# Nanobody design against a Francisella virulence factor

The starting design is a 119-residue nanobody that sits against the strands and adjoining loops of a virulence factor from *Francisella tularensis*, possibly one domain of the full protein. All structures and binding outcomes here are computed, and none comes from an assay.

Target: GSHMETKGVYLPKYSAELPPTDPSQVRVYNLQYQSDTQGNIGQVRTSTHVSNEKDFQKLCDKNLKEAIKLAAQHGAHEIKYICLYPEGQINELSSVQLRGYAFRD

Starting binder: QVQLAETGGGLVQPGGARTLSCAASESVSSFFFMGWYRQAPGKPRELVAEIYYSGKLNYGDSLKGRFTISRDNAANTVNLQMNNLAPEDTALYYCNAAKLGAEFNVLYWGQGTQVTVSS

Co-folded model of the target and the binder:
């Protein structure tokens, strides 16, 4: 529904603006332990409230779509990401969050 | 089950300083990151600071230079030193921590501690 909107922000590493890339061509990798947690151009953060959706993977996928768009808008060729899930009783403040680390070739 | 407890909130004068602490039920060095967010009335929640297991730091853009995050392994806390406080810093401050797991990764939140800067 309308309340499952994904919100996102980009945190640039440098102040210079970079030409956007094509989101369909961005390489996407799930983050592994001890991976680079800053990216070489910046970070993407997205969040989707759980609301009535109980399939957290669907919410992670929704976050990832938004994160790829944001990373591409800021010049990324690659994004490494991790989804973070809520624990315990789900309420209106619960969200699935994504941390993305953006790279340009 | 990770539990996070924030302390150090309260009323502070403009120009003052305050340290917030977040105690965790597990070693603070075992988390992928721990951090602080804040939410002022009528505003969205925003990043204040994060510290990764590697020691790398992130700060919110509007907070550079006034706030410092650190990890104290002996006390098992992550601390936020806030200096030169102003009324716009009035907010509920939340600690969070990310734990990576074999099956899924969890983001834990504290209940928050109120910081109020008098006008």
């Amino acid at each position: 529904g309308s309340h499952m909107e994904t919100k996102g922000v980009y945190l640039p590493k440098y102040s210079a603006e970079l030409p956007p890339t094509d989101p369909s061509q961005v390489r996407v990798y799930n983050l592994q332990y001890q991976s680079d947690t800053q990216g070489n151009i910046g970070q993407v953060r997205t969040s989707t409230h759980v609301s009535n959706e109980k399939d957290f993977q669907k919410l992670c996928d929704k976050n990832l779509k938004e994160a790829i768009k944001l990373a591409a808008q800021h010049g990324a060729h690659e994004i490494k990401y991790i989804c973070l899930y809520p624990e315990g009783q789900i309420n209106e403040l619960s969200s699935v969050q994504l941390r993305g680390y953006a790279f340009r070739d | 089950q990770v539990q996070l407890a924030e302390t150090g909130g309260g009323l502070v004068q403009p120009g003052g300083a305050r340290t917030l602490s977040c105690a965790a039920s597990e070693s603070v060095s075992s988390f992928f990151f721990m951090g602080w967010y804040r939410q002022a009335p009528g505003k969205p929640r925003e990043l204040v600071a994060e510290i990764y297991y590697s020691g790398k730091l992130n700060y919110g853009d509007s907070l550079k230079g006034r706030f410092t995050i650190s990890r104290d392994n002996a006390a098992n806390t992550v601390n936020l030193q806030m200096n030169n406080l102003a009324p716009e810093d009035t907010a509920l401050y939340y600690c969070n921590a990310a734990k990576l797991g074999a099956e899924f990764n969890v983001l834990y939140w504290g209940q928050g501690t109120q910081v109020t800067v008098s006008s």

Numbering is sequential along each chain and follows no antibody scheme. In CDR3, the binder's Asn105 and Leu107 make backbone hydrogen bonds with the target's Tyr85, while Phe33 of CDR1 and Ala98 of CDR3 rest on the target's Leu84. The binder's Glu50 and Tyr37 engage the target's Arg45 and Arg99. Each step modifies the incumbent, the best design so far.

## Step 1: Aspartate in place of Asn58, serine in place of Gly101

With these changes introduced, predicted affinity holds steady. In CDR2, Asp58 keeps the hydrogen bond to the target's Gln43 and adds a salt bridge to Arg45, while Ser101 in CDR3 only grazes the target's Tyr33, as glycine does. The extra charge pair brings no evident net gain, and neither change is kept.

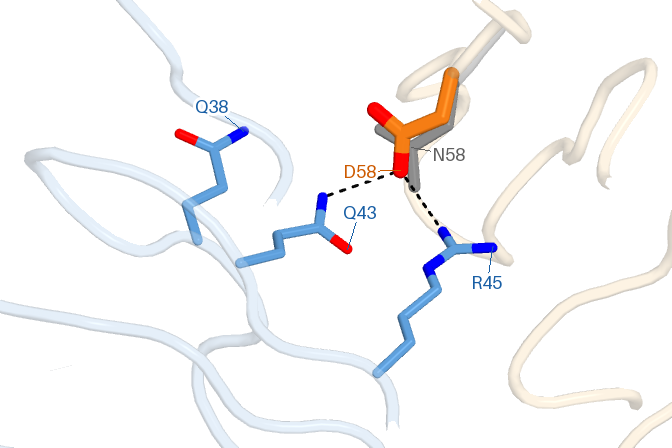
Aspartate in place of Asn58 near the target's Gln38, Gln43 and Arg45, with the old side chain gray, the new one orange and target residues blue. The close-ups each come from a single predicted structure, whose polar contacts are dashed; the description keeps to bonds found in a majority of the models.

## Step 2: Tryptophan in place of Tyr52, glycine in place of Ala98

Versus the incumbent, this pair is predicted to bind far worse, and it has no reliable placement. Tyr52 in CDR2 ordinarily lies against the target's Thr37 and hydrogen-bonds to its Tyr101. Tryptophan is bulkier and lacks the hydroxyl, while glycine removes the methyl that touches the target's Leu84. Either could be responsible.

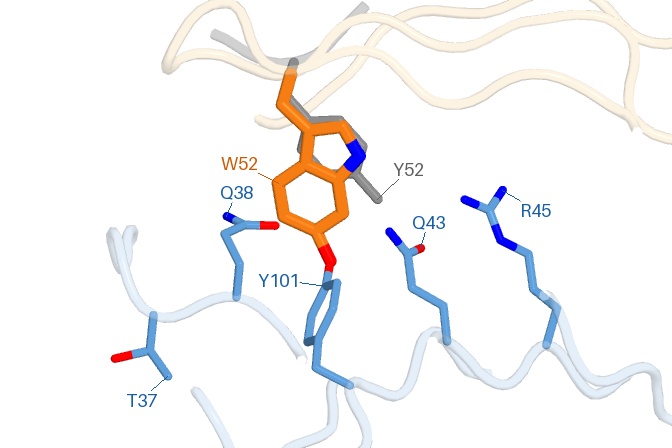
Tryptophan in place of Tyr52 near the target's Thr37, Arg45 and Tyr101.

## Step 3: Phenylalanine in place of Tyr52, valine in place of Ala98

This variant is expected to lose much of its affinity, and its pose is uncertain. Phenylalanine keeps the ring but cannot hydrogen-bond to the target's Tyr101, and valine adds branched bulk beside the target's Leu84. Their effects cannot be separated.

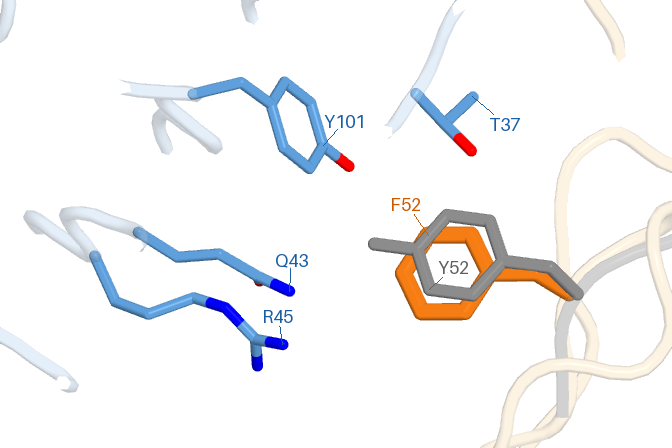
Phenylalanine in place of Tyr52 near the target's Thr37, Arg45 and Tyr101.

## Step 4: Phenylalanine in place of Ala98

With this change alone, computed affinity falls steeply, and no dependable complex emerges. Alanine's methyl already reaches the target's Leu84, so there is probably no room for a ring.

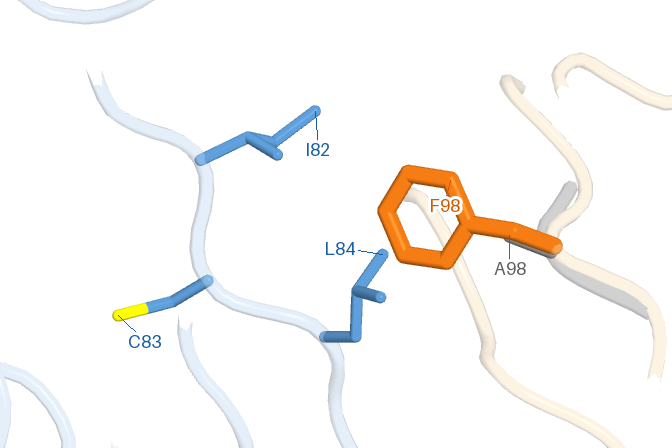
Phenylalanine in place of Ala98, laid onto the earlier pose beside the target's Ile82, Cys83 and Leu84.

## Step 5: Aspartate in place of Glu50

Versus the incumbent, the aspartate variant is predicted to bind better, and it becomes the new incumbent. Both acids at this CDR2 position form salt bridges with the target's Arg45 and Arg99, so those contacts do not explain the gain. The shorter side chain may hold its charge in a better position. In this design, the binder's Tyr52 also hydrogen-bonds to Arg99 and lies against the target's Tyr101.

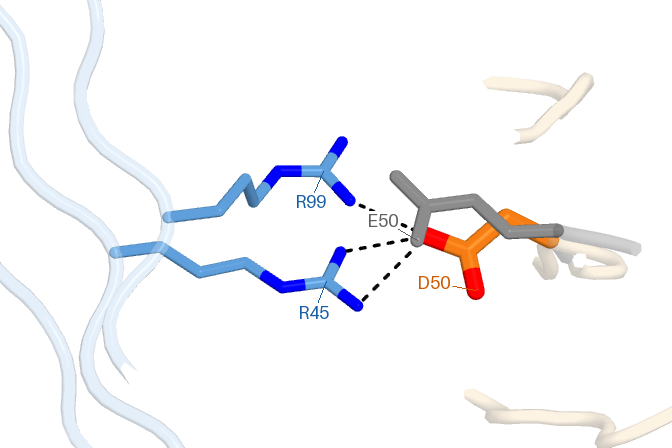
Aspartate in place of Glu50 with the target's Arg45 and Arg99.

## Step 6: Isoleucine in place of Tyr52

This variant is expected to lose a great deal of affinity and cannot be placed with confidence. Isoleucine offers neither a flat ring for the target's Thr37 and Tyr101 nor a polar group for Arg99 and Tyr101. Hydrophobic bulk alone appears insufficient here.

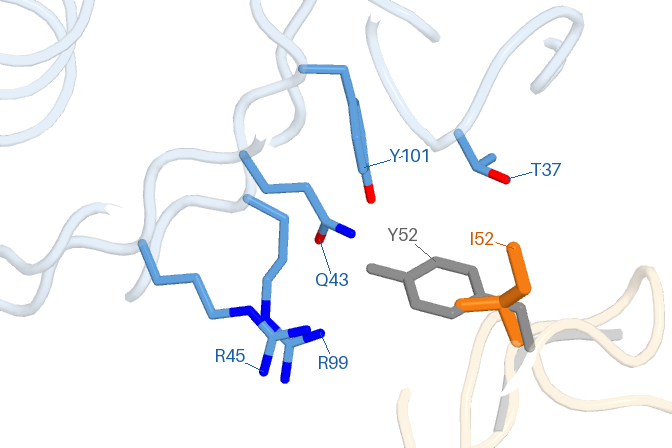
Isoleucine in place of Tyr52, laid onto the earlier pose near the target's Thr37, Arg99 and Tyr101.

## Step 7: Leucine in place of both Phe33 and Tyr53

With the two leucines introduced, predicted affinity drops sharply and the binding mode is unresolved. In the incumbent, Phe33 contacts the target's Leu84 and Arg99, and Tyr53 in CDR2 contacts its Gln34. Aromatic faces suit arginine and amide side chains, so losing either ring could matter.

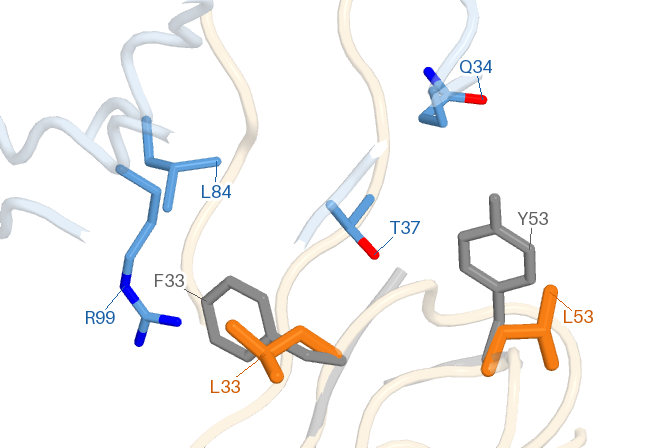
Leucine in place of Phe33 and Tyr53, laid onto the earlier pose near the target's Gln34, Leu84 and Arg99.

## Step 8: Serine in place of Phe104

Versus the incumbent, this variant binds far worse in the model and adopts a different pose. Phe104 in CDR3 lies against the target's Phe56 and Tyr85, whereas serine makes no lasting contact. A small polar group probably cannot anchor the loop on this aromatic patch.

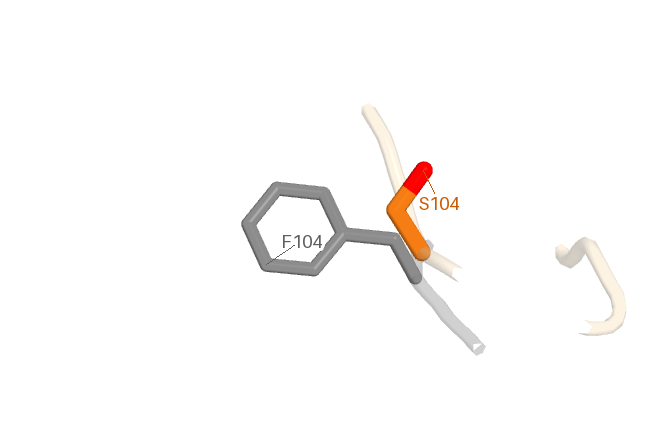
Serine in place of Phe104, with the earlier binder laid onto the new pose and no target residue near enough to draw.

## Step 9: Threonine in place of Asp50, histidine in place of Tyr52

This variant is expected to lose much of its affinity, with no trustworthy pose. Threonine removes the charge facing the target's Arg45 and Arg99, and histidine has less reach than tyrosine toward Arg99 and Tyr101. Both plausibly disturb the same polar network.

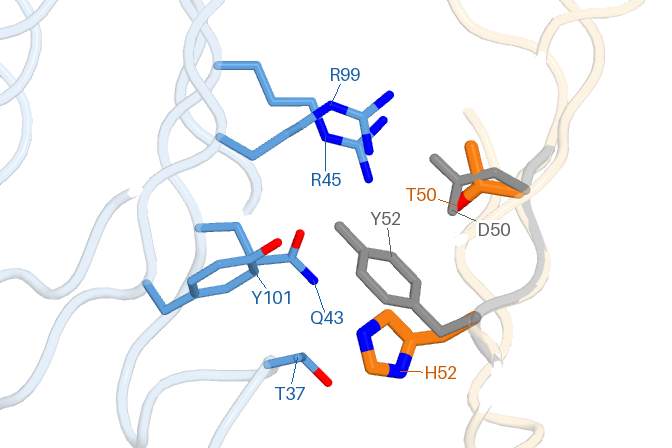
Threonine in place of Asp50 and histidine in place of Tyr52, laid onto the earlier pose near the target's Arg45, Arg99 and Tyr101.

## Step 10: Proline in place of Gly101

With proline introduced, computed affinity falls a long way and the binder's placement is doubtful. Gly101 only brushes the target's Gln32, so lost contacts are an unlikely cause. Since serine appears tolerated in step 1, proline's rigid backbone may be distorting CDR3.

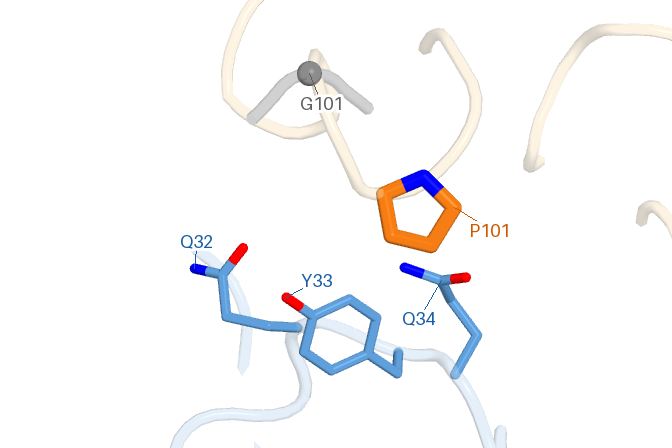
Proline in place of Gly101, laid onto the earlier pose near the target's Gln32, Tyr33 and Gln34.

## Step 11: Glutamine in place of Leu100, serine in place of Tyr108

Versus the incumbent, this CDR3 pair is predicted to bind worse. Gln100 still skims the target's Gln32 but gives up leucine's light contact with Ile82 and Leu84. Ser108 trades packing on the target's Glu87 for a hydrogen bond, and the backbone of the binder's Val2 also bonds to Glu87.

Elsewhere, the binder's Phe32 and Tyr52 leave the target's Thr37, and Ala98 leaves Leu84. The new polar contacts apparently do not repay the lost packing.

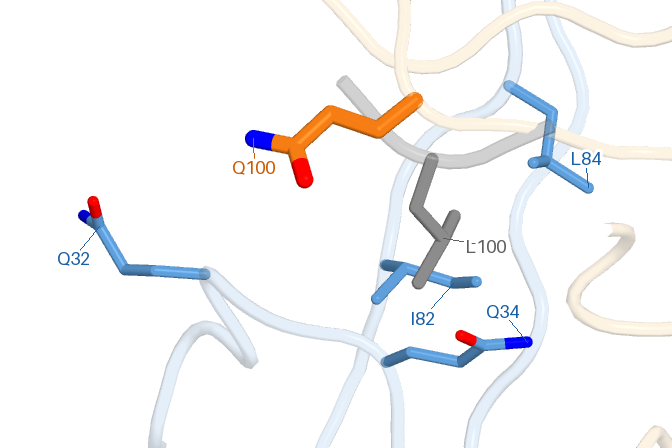
Glutamine in place of Leu100 near the target's Gln32, Ile82 and Leu84.

## Step 12: Leucine in place of Phe33, phenylalanine in place of Tyr53

This variant is expected to lose a large part of its affinity, and no clear pose is found. Unlike step 7, it keeps a ring available for the target's Gln34. That points toward the shared change, the loss of Phe33 against the target's Leu84 and Arg99, although neither step isolates it.

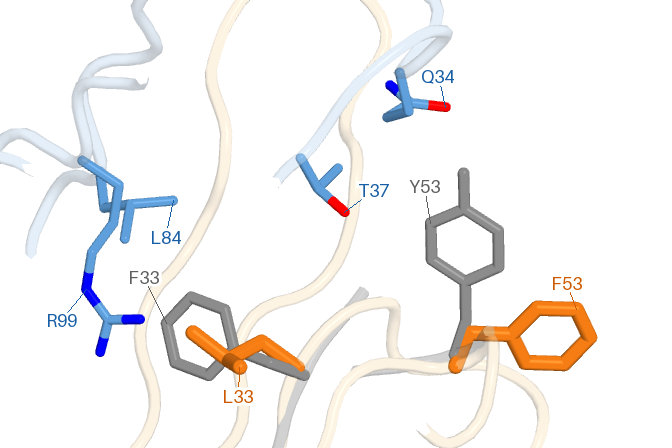
Leucine in place of Phe33 and phenylalanine in place of Tyr53, laid onto the earlier pose near the target's Gln34, Leu84 and Arg99.

## Step 13: Lysine in place of Tyr108

With lysine introduced, predicted affinity falls heavily. Despite its positive charge, lysine hardly meets the target's Glu87, against which tyrosine packs. The binder's Tyr53 gains contacts with the target's Ser35 and Asp36, but Phe32 and Tyr52 lose Thr37, suggesting a shift across the interface. An opposite charge nearby does not guarantee a salt bridge.

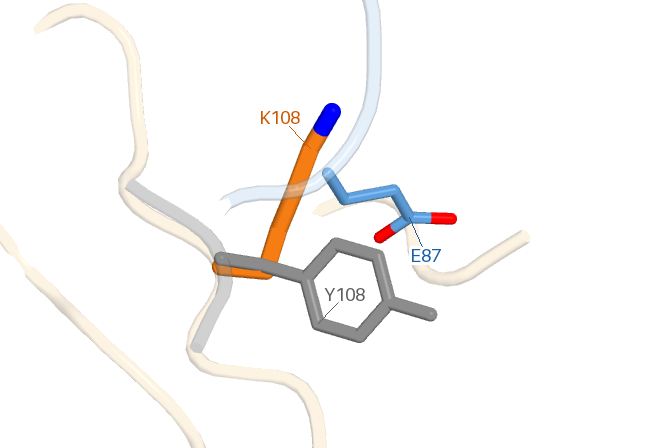
Lysine in place of Tyr108 near the target's Glu87.

## Step 14: Aspartate in place of Tyr52

Versus the incumbent, this variant is predicted to bind worse. Asp52 hydrogen-bonds to the target's Thr37 but loses tyrosine's packing and its bonds to Arg99 and Tyr101. The binder's Tyr37 also lets go of Arg99, and Lys56 leaves the target's Gln38. The penalty is milder than with isoleucine, perhaps because an acid better suits these polar, arginine-rich surroundings.

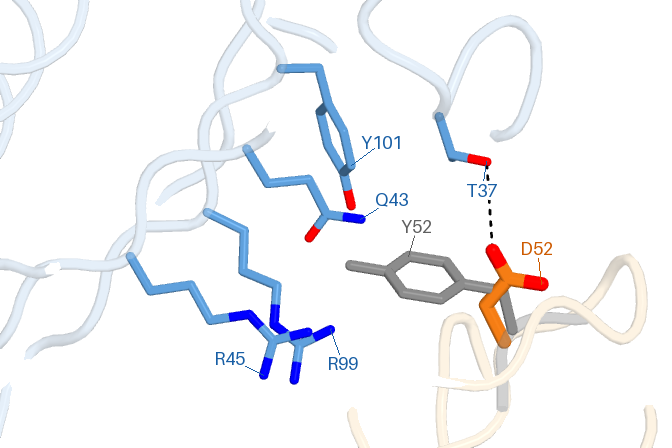
Aspartate in place of Tyr52 near the target's Thr37, Arg99 and Tyr101.

## Step 15: Tyrosine in place of Phe32, isoleucine in place of Phe104

This variant is expected to gain affinity, and it takes over as the incumbent. In CDR1, Tyr32 stays on the target's Ile82, exchanges Thr37 for Gln34, and hydrogen-bonds to the target's Tyr101 and Ser35 backbone. Ile104 keeps contact with the target's Tyr85 but not Phe56.

The binder's Tyr53 now engages the target's Ser35 and Asp36 backbone, and framework Leu47 reaches the target's Leu11, while Tyr52 leaves Thr37. The added hydroxyl is a plausible source of the gain, but the two changes are not tested separately.

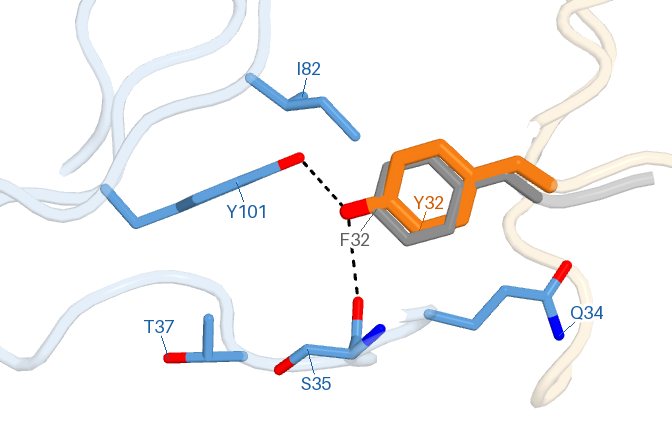
Tyrosine in place of Phe32 among the target's Gln34, Ser35, Ile82 and Tyr101.

## Step 16: Tyrosine in place of Val106

With tyrosine introduced in CDR3, computed affinity is essentially unchanged. The ring extends valine's contact with the target's Glu87 to Pro86, and the binder's Gln1 also engages Glu87, but Leu47 loses the target's Leu11. These differences may cancel, and valine stays.

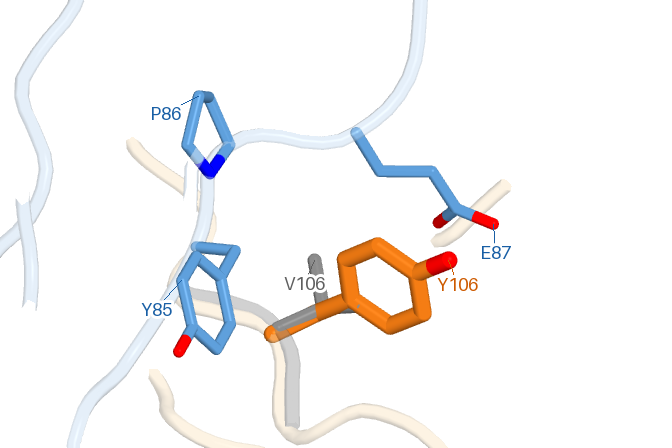
Tyrosine in place of Val106 near the target's Tyr85, Pro86 and Glu87.

## Step 17: Serine in place of Asn58, asparagine in place of Leu100

Versus the incumbent, this pair is predicted to bind far worse. Ser58 hydrogen-bonds to the target's Arg45 instead of Gln38 and Gln43. Asn100 reaches the target's Tyr33 and Gln34 backbone but abandons leucine's packing on Gln34 and Ile82. The binder's Lys56 also loses its salt bridge to the target's Asp36, and Asn105 comes off Leu84. As in step 11, a polar residue at position 100 accompanies the decline without being isolated as its cause.

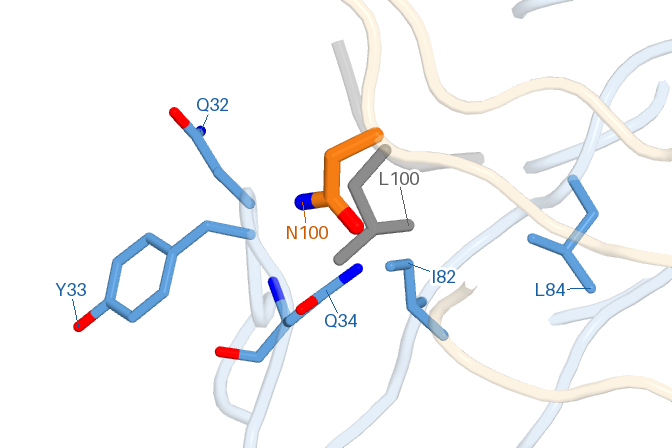
Asparagine in place of Leu100 near the target's Tyr33, Gln34 and Ile82.

## Step 18: Leucine in place of Ile104

This variant is expected to keep roughly the incumbent's affinity. Both isomers rest on the target's Tyr85, suggesting that hydrophobic bulk matters more here than exact shape. Isoleucine is retained.

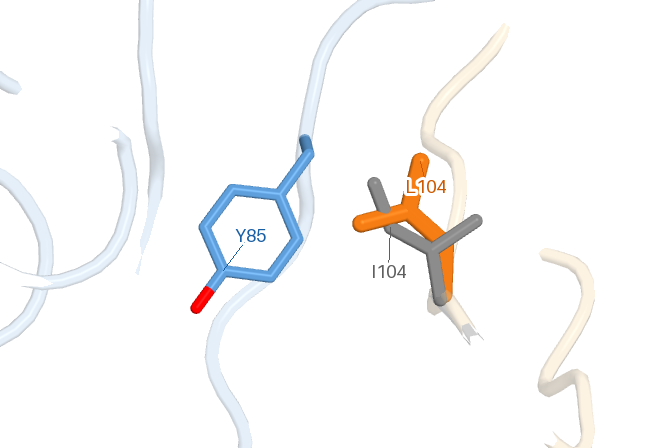
Leucine in place of Ile104 beside the target's Tyr85.

## Step 19: Alanine in place of Tyr32

With alanine introduced, predicted affinity falls. The methyl makes no persistent contact, forfeiting tyrosine's packing on the target's Gln34 and Ile82 and its hydrogen bonds to Ser35 and Tyr101. The binder's Tyr53 also detaches from the target's Gln34, Ser35 and Asp36, so Tyr32 may help position it. Tyrosine stays.

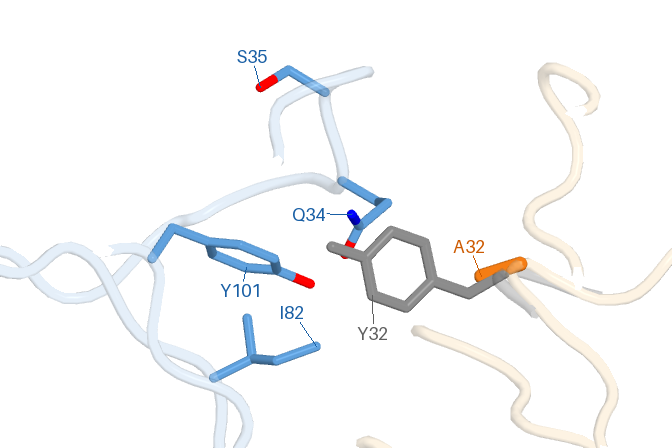
Alanine in place of Tyr32 near the target's Gln34, Ser35, Ile82 and Tyr101.

## The resulting design

The best design overall comes from step 15 and differs from the start by Tyr32, Asp50 and Ile104. It is predicted to bind far better than the starting nanobody, and its interface is modelled with confidence.

Final binder: QVQLAETGGGLVQPGGARTLSCAASESVSSFYFMGWYRQAPGKPRELVADIYYSGKLNYGDSLKGRFTISRDNAANTVNLQMNNLAPEDTALYYCNAAKLGAEINVLYWGQGTQVTVSS

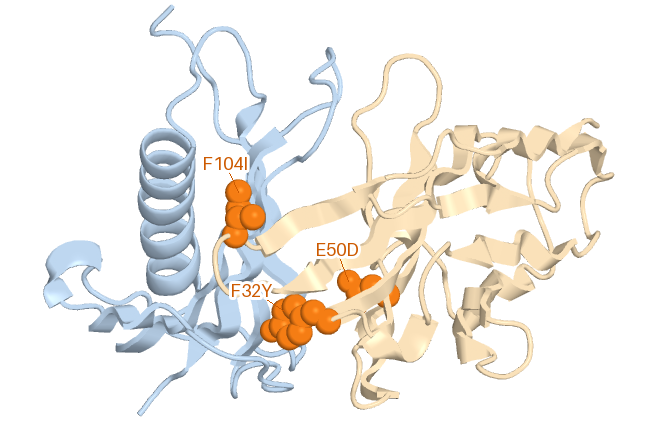
The whole final complex, with the target pale blue, the binder pale orange and the side chains that differ from the start as orange spheres.

## What this target wants from a binder

Facing the target's Arg45, Arg99 and Tyr101, the predictions favor a short acid at binder position 50 and tyrosine at 52, supported by Tyr37. They also favor tyrosine at 32, whose ring and hydroxyl together serve the target's Ile82, Gln34, Ser35 and Tyr101. The binder's Tyr53, Ser54 and Lys56 meet the neighboring loop around the target's Asp36.

Along the strand carrying the target's Leu84 and Tyr85, the favored designs keep the backbone pairing of binder Asn105 and Leu107, alanine at 98, and a sizeable hydrophobic residue at 104. Phe33 and Leu100 also look worth keeping, though that evidence comes only from paired changes. Position 106 accepts valine or tyrosine.

The predictions argue against alanine at binder position 32, replacing Tyr52, a ring at 98, proline at 101, serine at 104 and lysine at 108. They also caution against trading established packing for new polar contacts.